# Shaping a minibinder against FliJ

## The starting interface

We start with an 83-residue minibinder lying against a helical face of the flagellar protein FliJ from Chromatiales.

Here is the target: MTRRSVRLQPAANVAETRERVAARVFGDALGTVRTQEAKLVELETYRDQYSSDFHSASSIGMGAAQLQHYRSFLGRLNEAIKEQLRIIDEVRRQSEGQRQVWLKKRSKMKAIERVLEKCHEDERAALDRHDQRIIDDRGGRSKRKKSTRG

And here is the starting design: MSELIAKVRAKAAKLIEEFEDSGIPDADVFPKGFKLSIDLILKKYKKKDDDDDDDDVDEALKSFIRRFRAMNHLLDLALKKKK

Computed backbone of the complex, before any changes:
Amino acid sequence: MTRRSVRLQPAANVAETRERVAARVFGDALGTVRTQEAKLVELETYRDQYSSDFHSASSIGMGAAQLQHYRSFLGRLNEAIKEQLRIIDEVRRQSEGQRQVWLKKRSKMKAIERVLEKCHEDERAALDRHDQRIIDDRGGRSKRKKSTRG
Amino acid sequence: MSELIAKVRAKAAKLIEEFEDSGIPDADVFPKGFKLSIDLILKKYKKKDDDDDDDDVDEALKSFIRRFRAMNHLLDLALKKKK
């Protein structure tokens, strides 16, 4: 008859694999969030630098065509920043979703680990009771009256 | 410095071509604004560079790299929105 801990090991292995996969997916989602946040910083920095450079150049005098190019570019740049903020919000929500999936898998894995620990404790205790009965049968009643060493 | 300016202009021209070939709406707005931005930054550093000052060259290159990255992000966003 197979020990309970041996019969439970396949389920523990599946739960561990599912937790490992979910952890990897969550880690990838975090990387995506950081990439999208870095893109926003680059866009905002460019907008600020472009505006600063334009104001400096405009003090020397600029033609109507250059002013129109500035307004059009800045408008499209601000639209892109707004879209990047929407993307960041989306990937942040997706990352939180993957975090919750991972935490559920981790909780299931830990629950099976605890059942396995209990199985091992019970199996060990059963072996100890068996060993103690062998000792008691050999010279066991003398324990209560007199200590034996043997 | 003139080698750096040539490299910057070549990289900018390649990215401008990518925008123009992309098929996105208003594809000329970003190239025109990028060209103006590059011309302004190169003009600024050209006026300050009287000597072989490595710090001025490094700052011009850093400024270009930041603007180049931002333009690649703009292209990526525009292509994504096209879907």

Every structure and outcome we discuss is a computer's prediction, with no laboratory measurement behind it.

The binder's helix 2 runs past the target's Tyr46, Tyr50, Asp53 and His69, and the loop before it reaches Arg76. Helix 3 also meets the target's Tyr46, along with Glu42, Leu43 and Phe73. We make each step's swaps in the binder, on the best design so far, and compare the result with that design.

## Beside the target's Tyr46

Our first step puts valine in place of Leu36, isoleucine in place of Met71 and phenylalanine in place of Lys80. Predicted affinity decreases. In the starting design, Leu36 rests on the target's Tyr50, Met71 lies against Tyr46 and Phe73, and Lys80 only grazes Ile87. Valine and isoleucine branch near the backbone and may fit those rings less well, but the variant cannot be placed reliably, and we cannot separate the swaps.

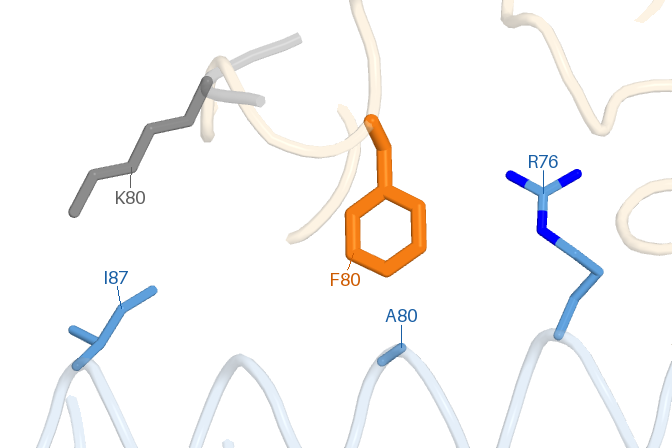
Phenylalanine in place of Lys80, overlaid on the earlier pose near the target's Arg76, Ala80 and Ile87, with the old side chain gray, the new one orange and target residues blue. These views use one predicted model apiece and draw its polar contacts as dashes; the text goes by what most predictions agree on, which may be fewer bonds.

Next comes lysine in place of Met71, and predicted affinity decreases sharply. No dependable binding arrangement emerges. Lysine is about as long as methionine, so the likely trouble is its charge, which would be costly to bury between the target's Tyr46 and Phe73.

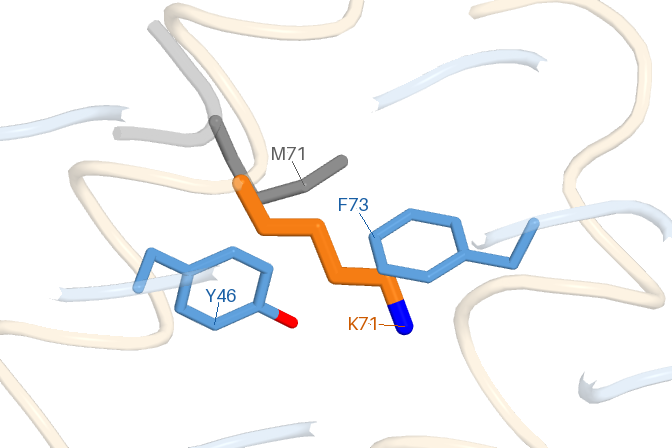
Lysine in place of Met71, with the target's Tyr46 and Phe73.

With histidine in place of Ala70, we see a large decrease in predicted affinity. The alanine's methyl group sits against the target's Tyr46. The variant's position is uncertain, but a rigid, polar ring may be too much for that space.

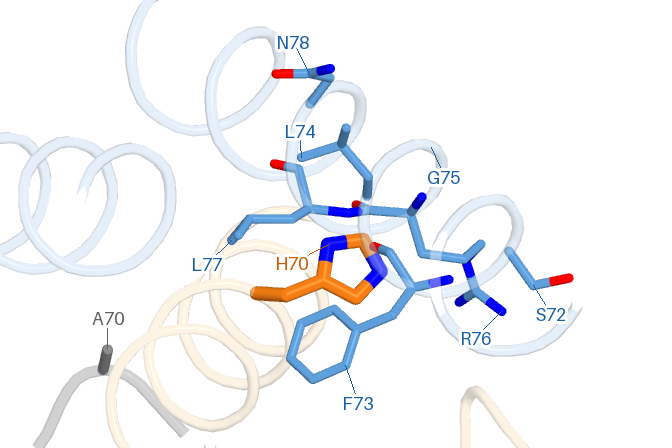
Histidine in place of Ala70, overlaid on the earlier pose near the target's Phe73, Arg76 and Leu77.

## Helix 2 and the aromatic face

Now we try phenylalanine in place of Gly33. Predicted affinity decreases. The glycine lies just within reach of the target's Tyr46, Tyr50 and Phe73, so another ring might seem a natural partner. Yet the complex becomes uncertain, which suggests that glycine lets the helix approach closely and a large side chain holds it away.

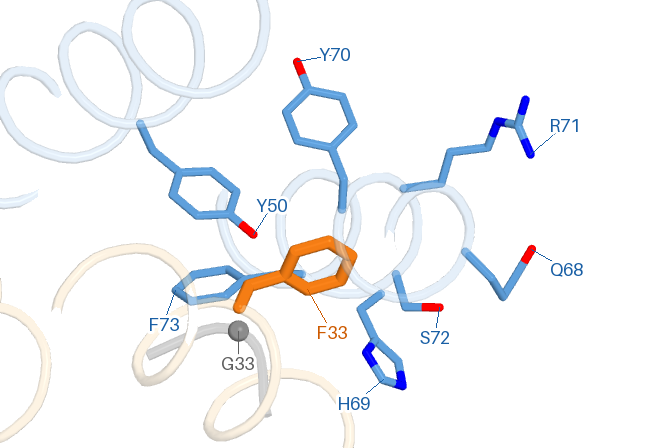
Phenylalanine in place of Gly33, overlaid on the earlier pose near the target's Tyr50, Tyr70 and Phe73.

Take leucine in place of Gly33, threonine in place of Ile41 and glutamate in place of Lys80. Together they bring a steep decrease in predicted affinity. Ile41 only brushes the target's Asp53, and Lys80 is similarly peripheral. Crowding at position 33 is a plausible cause, though we have neither a trustworthy complex nor a test of leucine alone.

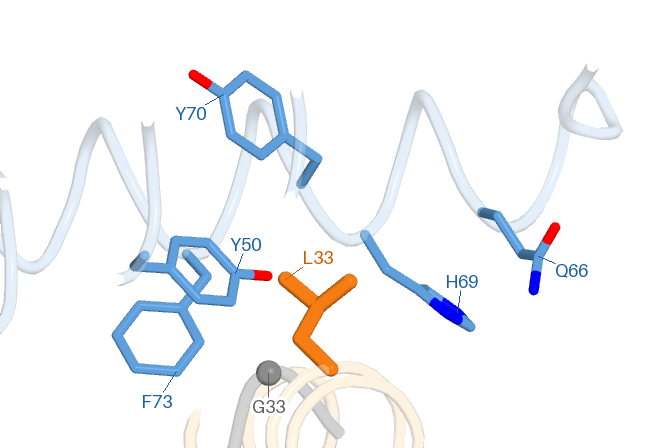
Leucine in place of Gly33, overlaid on the earlier pose near the target's Tyr50, His69 and Phe73.

The following step has arginine in place of Gly33, histidine in place of Ile41 and glutamate in place of Ala70. Predicted affinity decreases greatly, and the binder finds no clear seat. Positions 33 and 70 both bring longer, charged side chains toward the target's aromatic rings, and the glutamate may also be repelled by the target's Glu42. Any of the swaps could contribute.

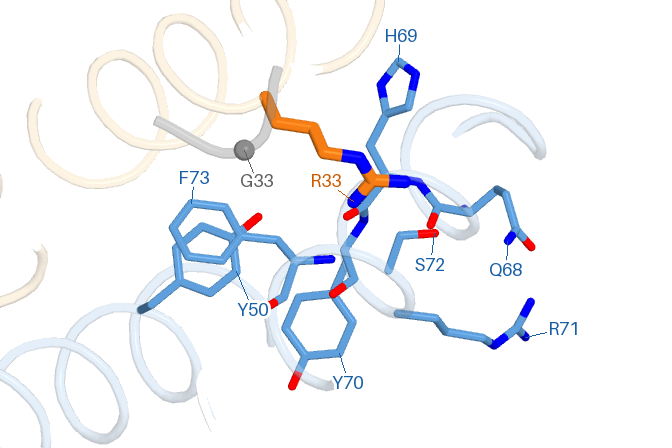
Arginine in place of Gly33, overlaid on the earlier pose near the target's Tyr50, His69 and Phe73.

## Along helix 3

Consider proline in place of Lys32, tyrosine in place of Arg69 and histidine in place of Leu77. The decrease in predicted affinity is large. The original residues touch the target's His69, Glu42 and Ala80, respectively. Proline can disrupt a helix, tyrosine removes a positive charge beside an acid, and histidine makes a greasy contact polar. With the variant's placement in doubt, we cannot say which matters.

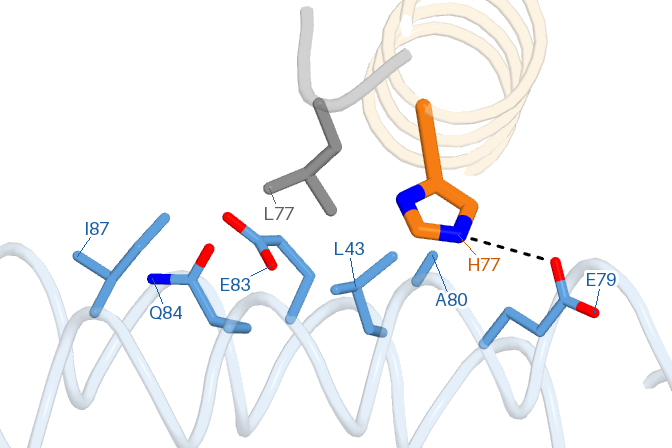
Histidine in place of Leu77, with the target's Ala80, Glu83 and Gln84 among its neighbours.

Lysine in place of Leu74 decreases predicted affinity by a wide margin. The leucine nestles against the target's Leu43 and Leu77, and the variant has no well-defined fit. We can infer that this hydrocarbon patch is a poor place for a charge.

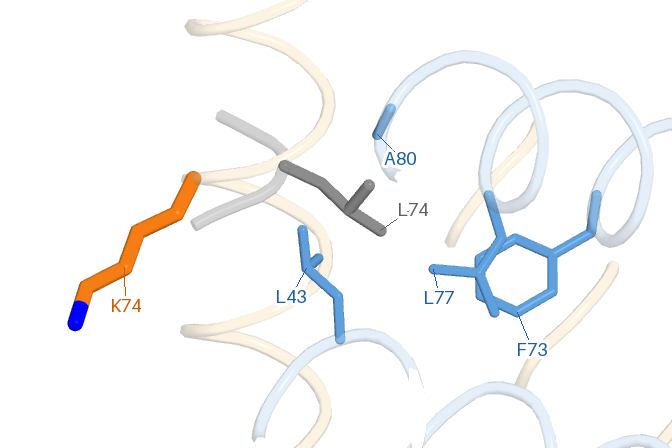
Lysine in place of Leu74, with the target's Leu43, Phe73, Leu77 and Ala80.

We return to position 70 with valine in place of Ala70. Predicted affinity increases greatly, and this becomes the best design so far. Valine keeps the contact with the target's Tyr46 and also reaches Glu42. Elsewhere, the binder's Leu36 meets the target's Tyr70, and the backbone of its Pro25 hydrogen-bonds to Arg76.

The shift has costs: the binder's Ser37 and Met71 lose their packing against Tyr46, and its Lys81 approaches the target's similarly charged Arg86. Still, a compact, nonpolar addition seems to fill space that histidine could not use.

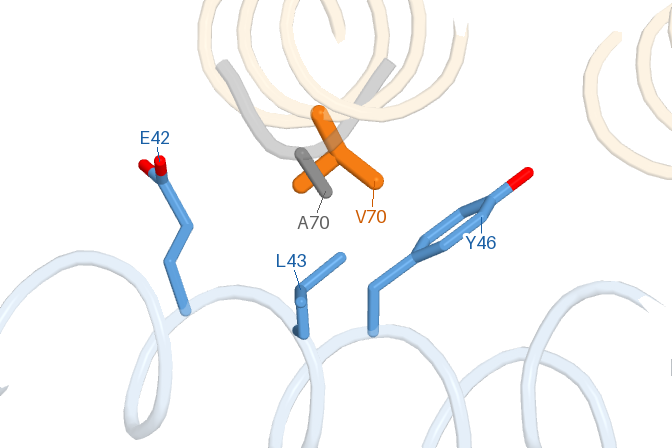
Valine in place of Ala70, with the target's Glu42, Leu43 and Tyr46.

## The loop and the interface edges

On the valine design, we put threonine in place of Asp26, and predicted affinity decreases. The aspartate by now makes only slight contact with the target's Arg76, whereas threonine rests against it and forms a hydrogen bond. Ser37 also regains its packing, and Lys81 moves clear of the target's Arg86. However, Pro25 loses its backbone bond. That loss, or the missing negative charge near arginine, may outweigh the gains, but the contacts do not settle it.

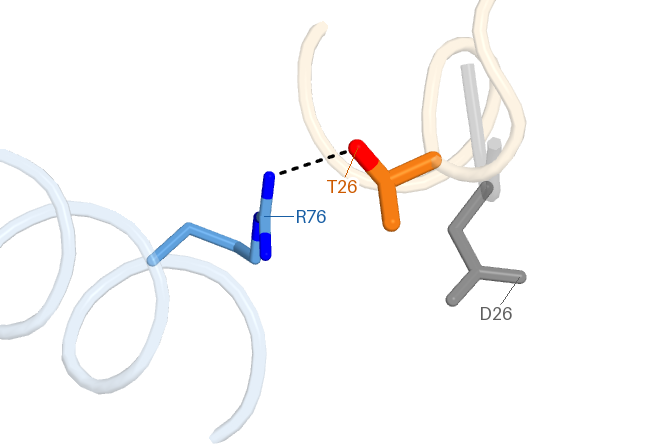
Threonine in place of Asp26, with the target's Arg76.

What about alanine in place of Val29, phenylalanine in place of Val70 and asparagine in place of Lys81? Predicted affinity decreases steeply. Val29 touches the target's Ser72, and Lys81 lies against Glu83, near Arg86. No reliable complex shows us the new contacts. A ring at position 70 would echo the histidine result, though the other swaps may share the blame.

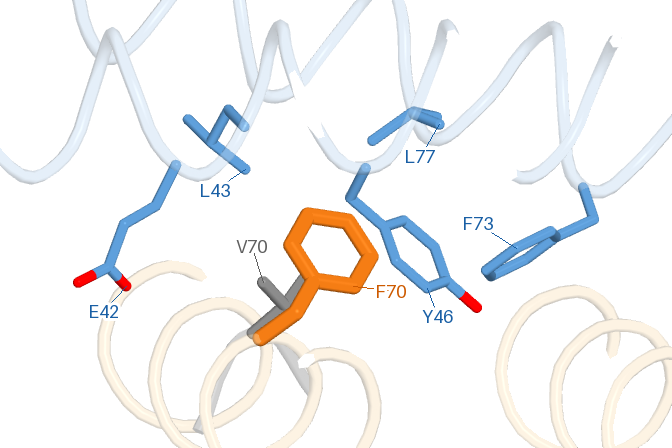
Phenylalanine in place of Val70, with the target's Glu42, Leu43, Tyr46, Phe73 and Leu77.

## From Glu42 to Phe54 on the target

Lysine in place of Arg67 gives a decrease in predicted affinity. Both residues lie against the target's Tyr46, but the shorter lysine fails to keep arginine's salt bridge with Asp53. The binder also loses the hydrogen bonds from Ser37 to Tyr46 and from Pro25 to Arg76, and Leu36 leaves the target's Tyr70. A new salt bridge from Lys81 to the target's Glu79 apparently does not compensate. Keeping a charge need not preserve the fit around it.

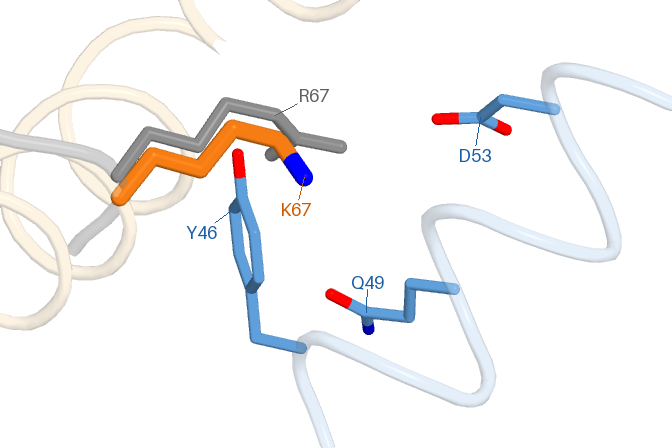
Lysine in place of Arg67, with the target's Tyr46, Gln49 and Asp53.

One position earlier, we put leucine in place of Arg66. Predicted affinity increases, so we carry the leucine forward alongside Val70. The arginine hardly engages the target's Glu42, while leucine settles against Glu42, Thr45 and Tyr46. Nearby, the binder's Val70 reaches Leu43, Ser37 packs against Tyr46 again, and Arg67 hydrogen-bonds to Gln49. Pro25 loses its bond, but Lys81 escapes the target's Arg86. Close nonpolar contact seems worth more here than a loosely placed opposite charge.

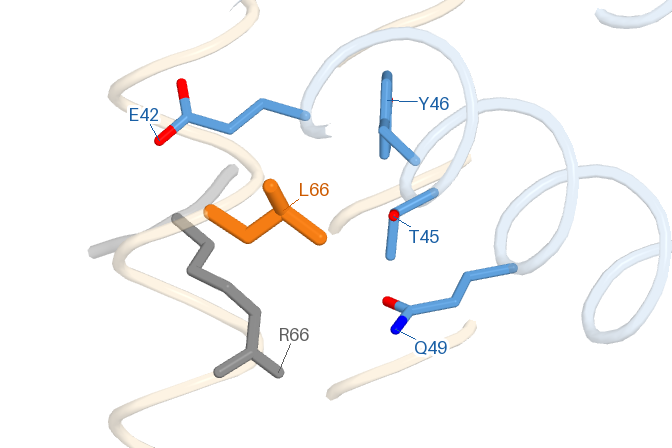
Leucine in place of Arg66, with the target's Glu42, Thr45, Tyr46 and Gln49.

From there, we try asparagine in place of Leu66 and tryptophan in place of both Val70 and Leu74. A large decrease in predicted affinity follows. The replaced residues cover a stretch that includes the target's Glu42, Leu43, Tyr46, Phe73 and Leu77. Asparagine offers less nonpolar surface, and tryptophans a helical turn apart probably crowd the site. The binding geometry is unresolved, and no swap is isolated.

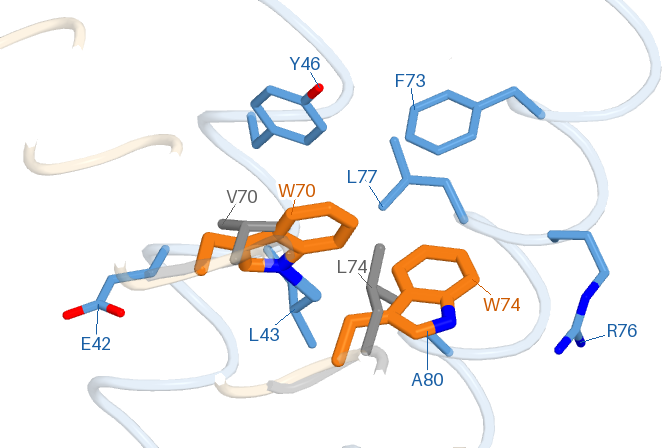
Tryptophan in place of Val70 and of Leu74, with the target's Leu43, Tyr46, Phe73 and Leu77 among their neighbours.

Now take asparagine in place of Lys32, alanine in place of Arg67 and histidine in place of Met71. Predicted affinity increases, and all three join the best design so far. Asparagine keeps the contact with the target's His69. Alanine still touches Tyr46 but gives up the bonds to Gln49 and Asp53. Histidine retains methionine's contact with Phe73, and both rests against Tyr46 and hydrogen-bonds to it.

The binder's Val29 also gains the target's Phe73 and Arg76, and Leu40 gains Tyr50, while Leu74 loses Leu43. Histidine's ring plausibly suits these aromatics, but credit belongs to the set. We do learn that Arg67's salt bridge is dispensable in this combination.

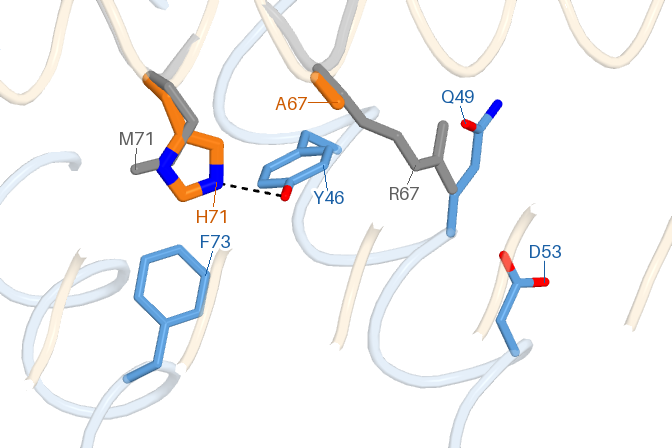
Alanine in place of Arg67 and histidine in place of Met71, with the target's Tyr46, Gln49, Asp53 and Phe73.

With tyrosine in place of Phe30, methionine in place of Leu40 and arginine in place of Lys80, predicted affinity is essentially unchanged. Tyrosine keeps the contacts with the target's Phe73 and Arg76, and methionine keeps those with Tyr50, Asp53 and Phe54. Arginine reaches Ile87, where lysine has no steady partner. These conservative swaps seem tolerated together, and we keep the previous design.

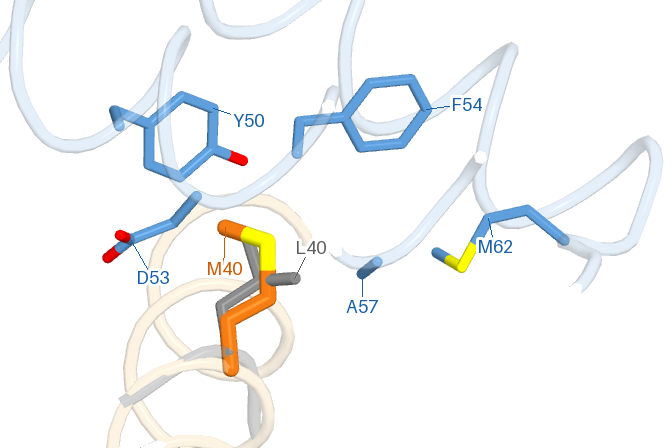
Methionine in place of Leu40, with the target's Tyr50, Asp53, Phe54, Ala57 and Met62.

## The resulting design

The best design overall carries Asn32, Leu66, Ala67, Val70 and His71. Its modelled interface is confident, and its predicted affinity is far above the starting design's.

Here is its sequence: MSELIAKVRAKAAKLIEEFEDSGIPDADVFPNGFKLSIDLILKKYKKKDDDDDDDDVDEALKSFILAFRVHNHLLDLALKKKK

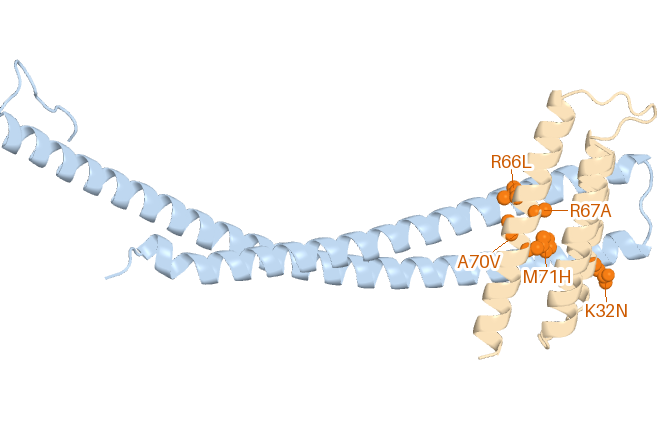
The whole final complex, with the target pale blue, the binder pale orange and the side chains that differ from the start as orange spheres.

## What FliJ wants from a binder

The predictions favor close, mostly nonpolar contact around the target's Tyr46. On helix 3, that means leucine at binder position 66, compact valine at 70 and leucine at 74. Histidine at 71 fits between the target's Tyr46 and Phe73, although it is tested only together with Asn32 and Ala67.

On helix 2, the favored design keeps Gly33, whose backbone hydrogen-bonds to the target's Tyr50, and Ser37, which bonds to Tyr46. Hydrophobic side chains at 29, 30, 36 and 40 cover the target's aromatic face. Salt bridges sit around the edges, joining the binder's Asp26, Lys44 and Arg69 to the target's Arg76, Asp53 and Glu42, respectively.

The predictions argue against bulk at binder position 33, rings at 70, lysine at 67, 71 or 74, and trading Asp26 for threonine. They favor side chains sized to the available space, with charges kept toward the rim.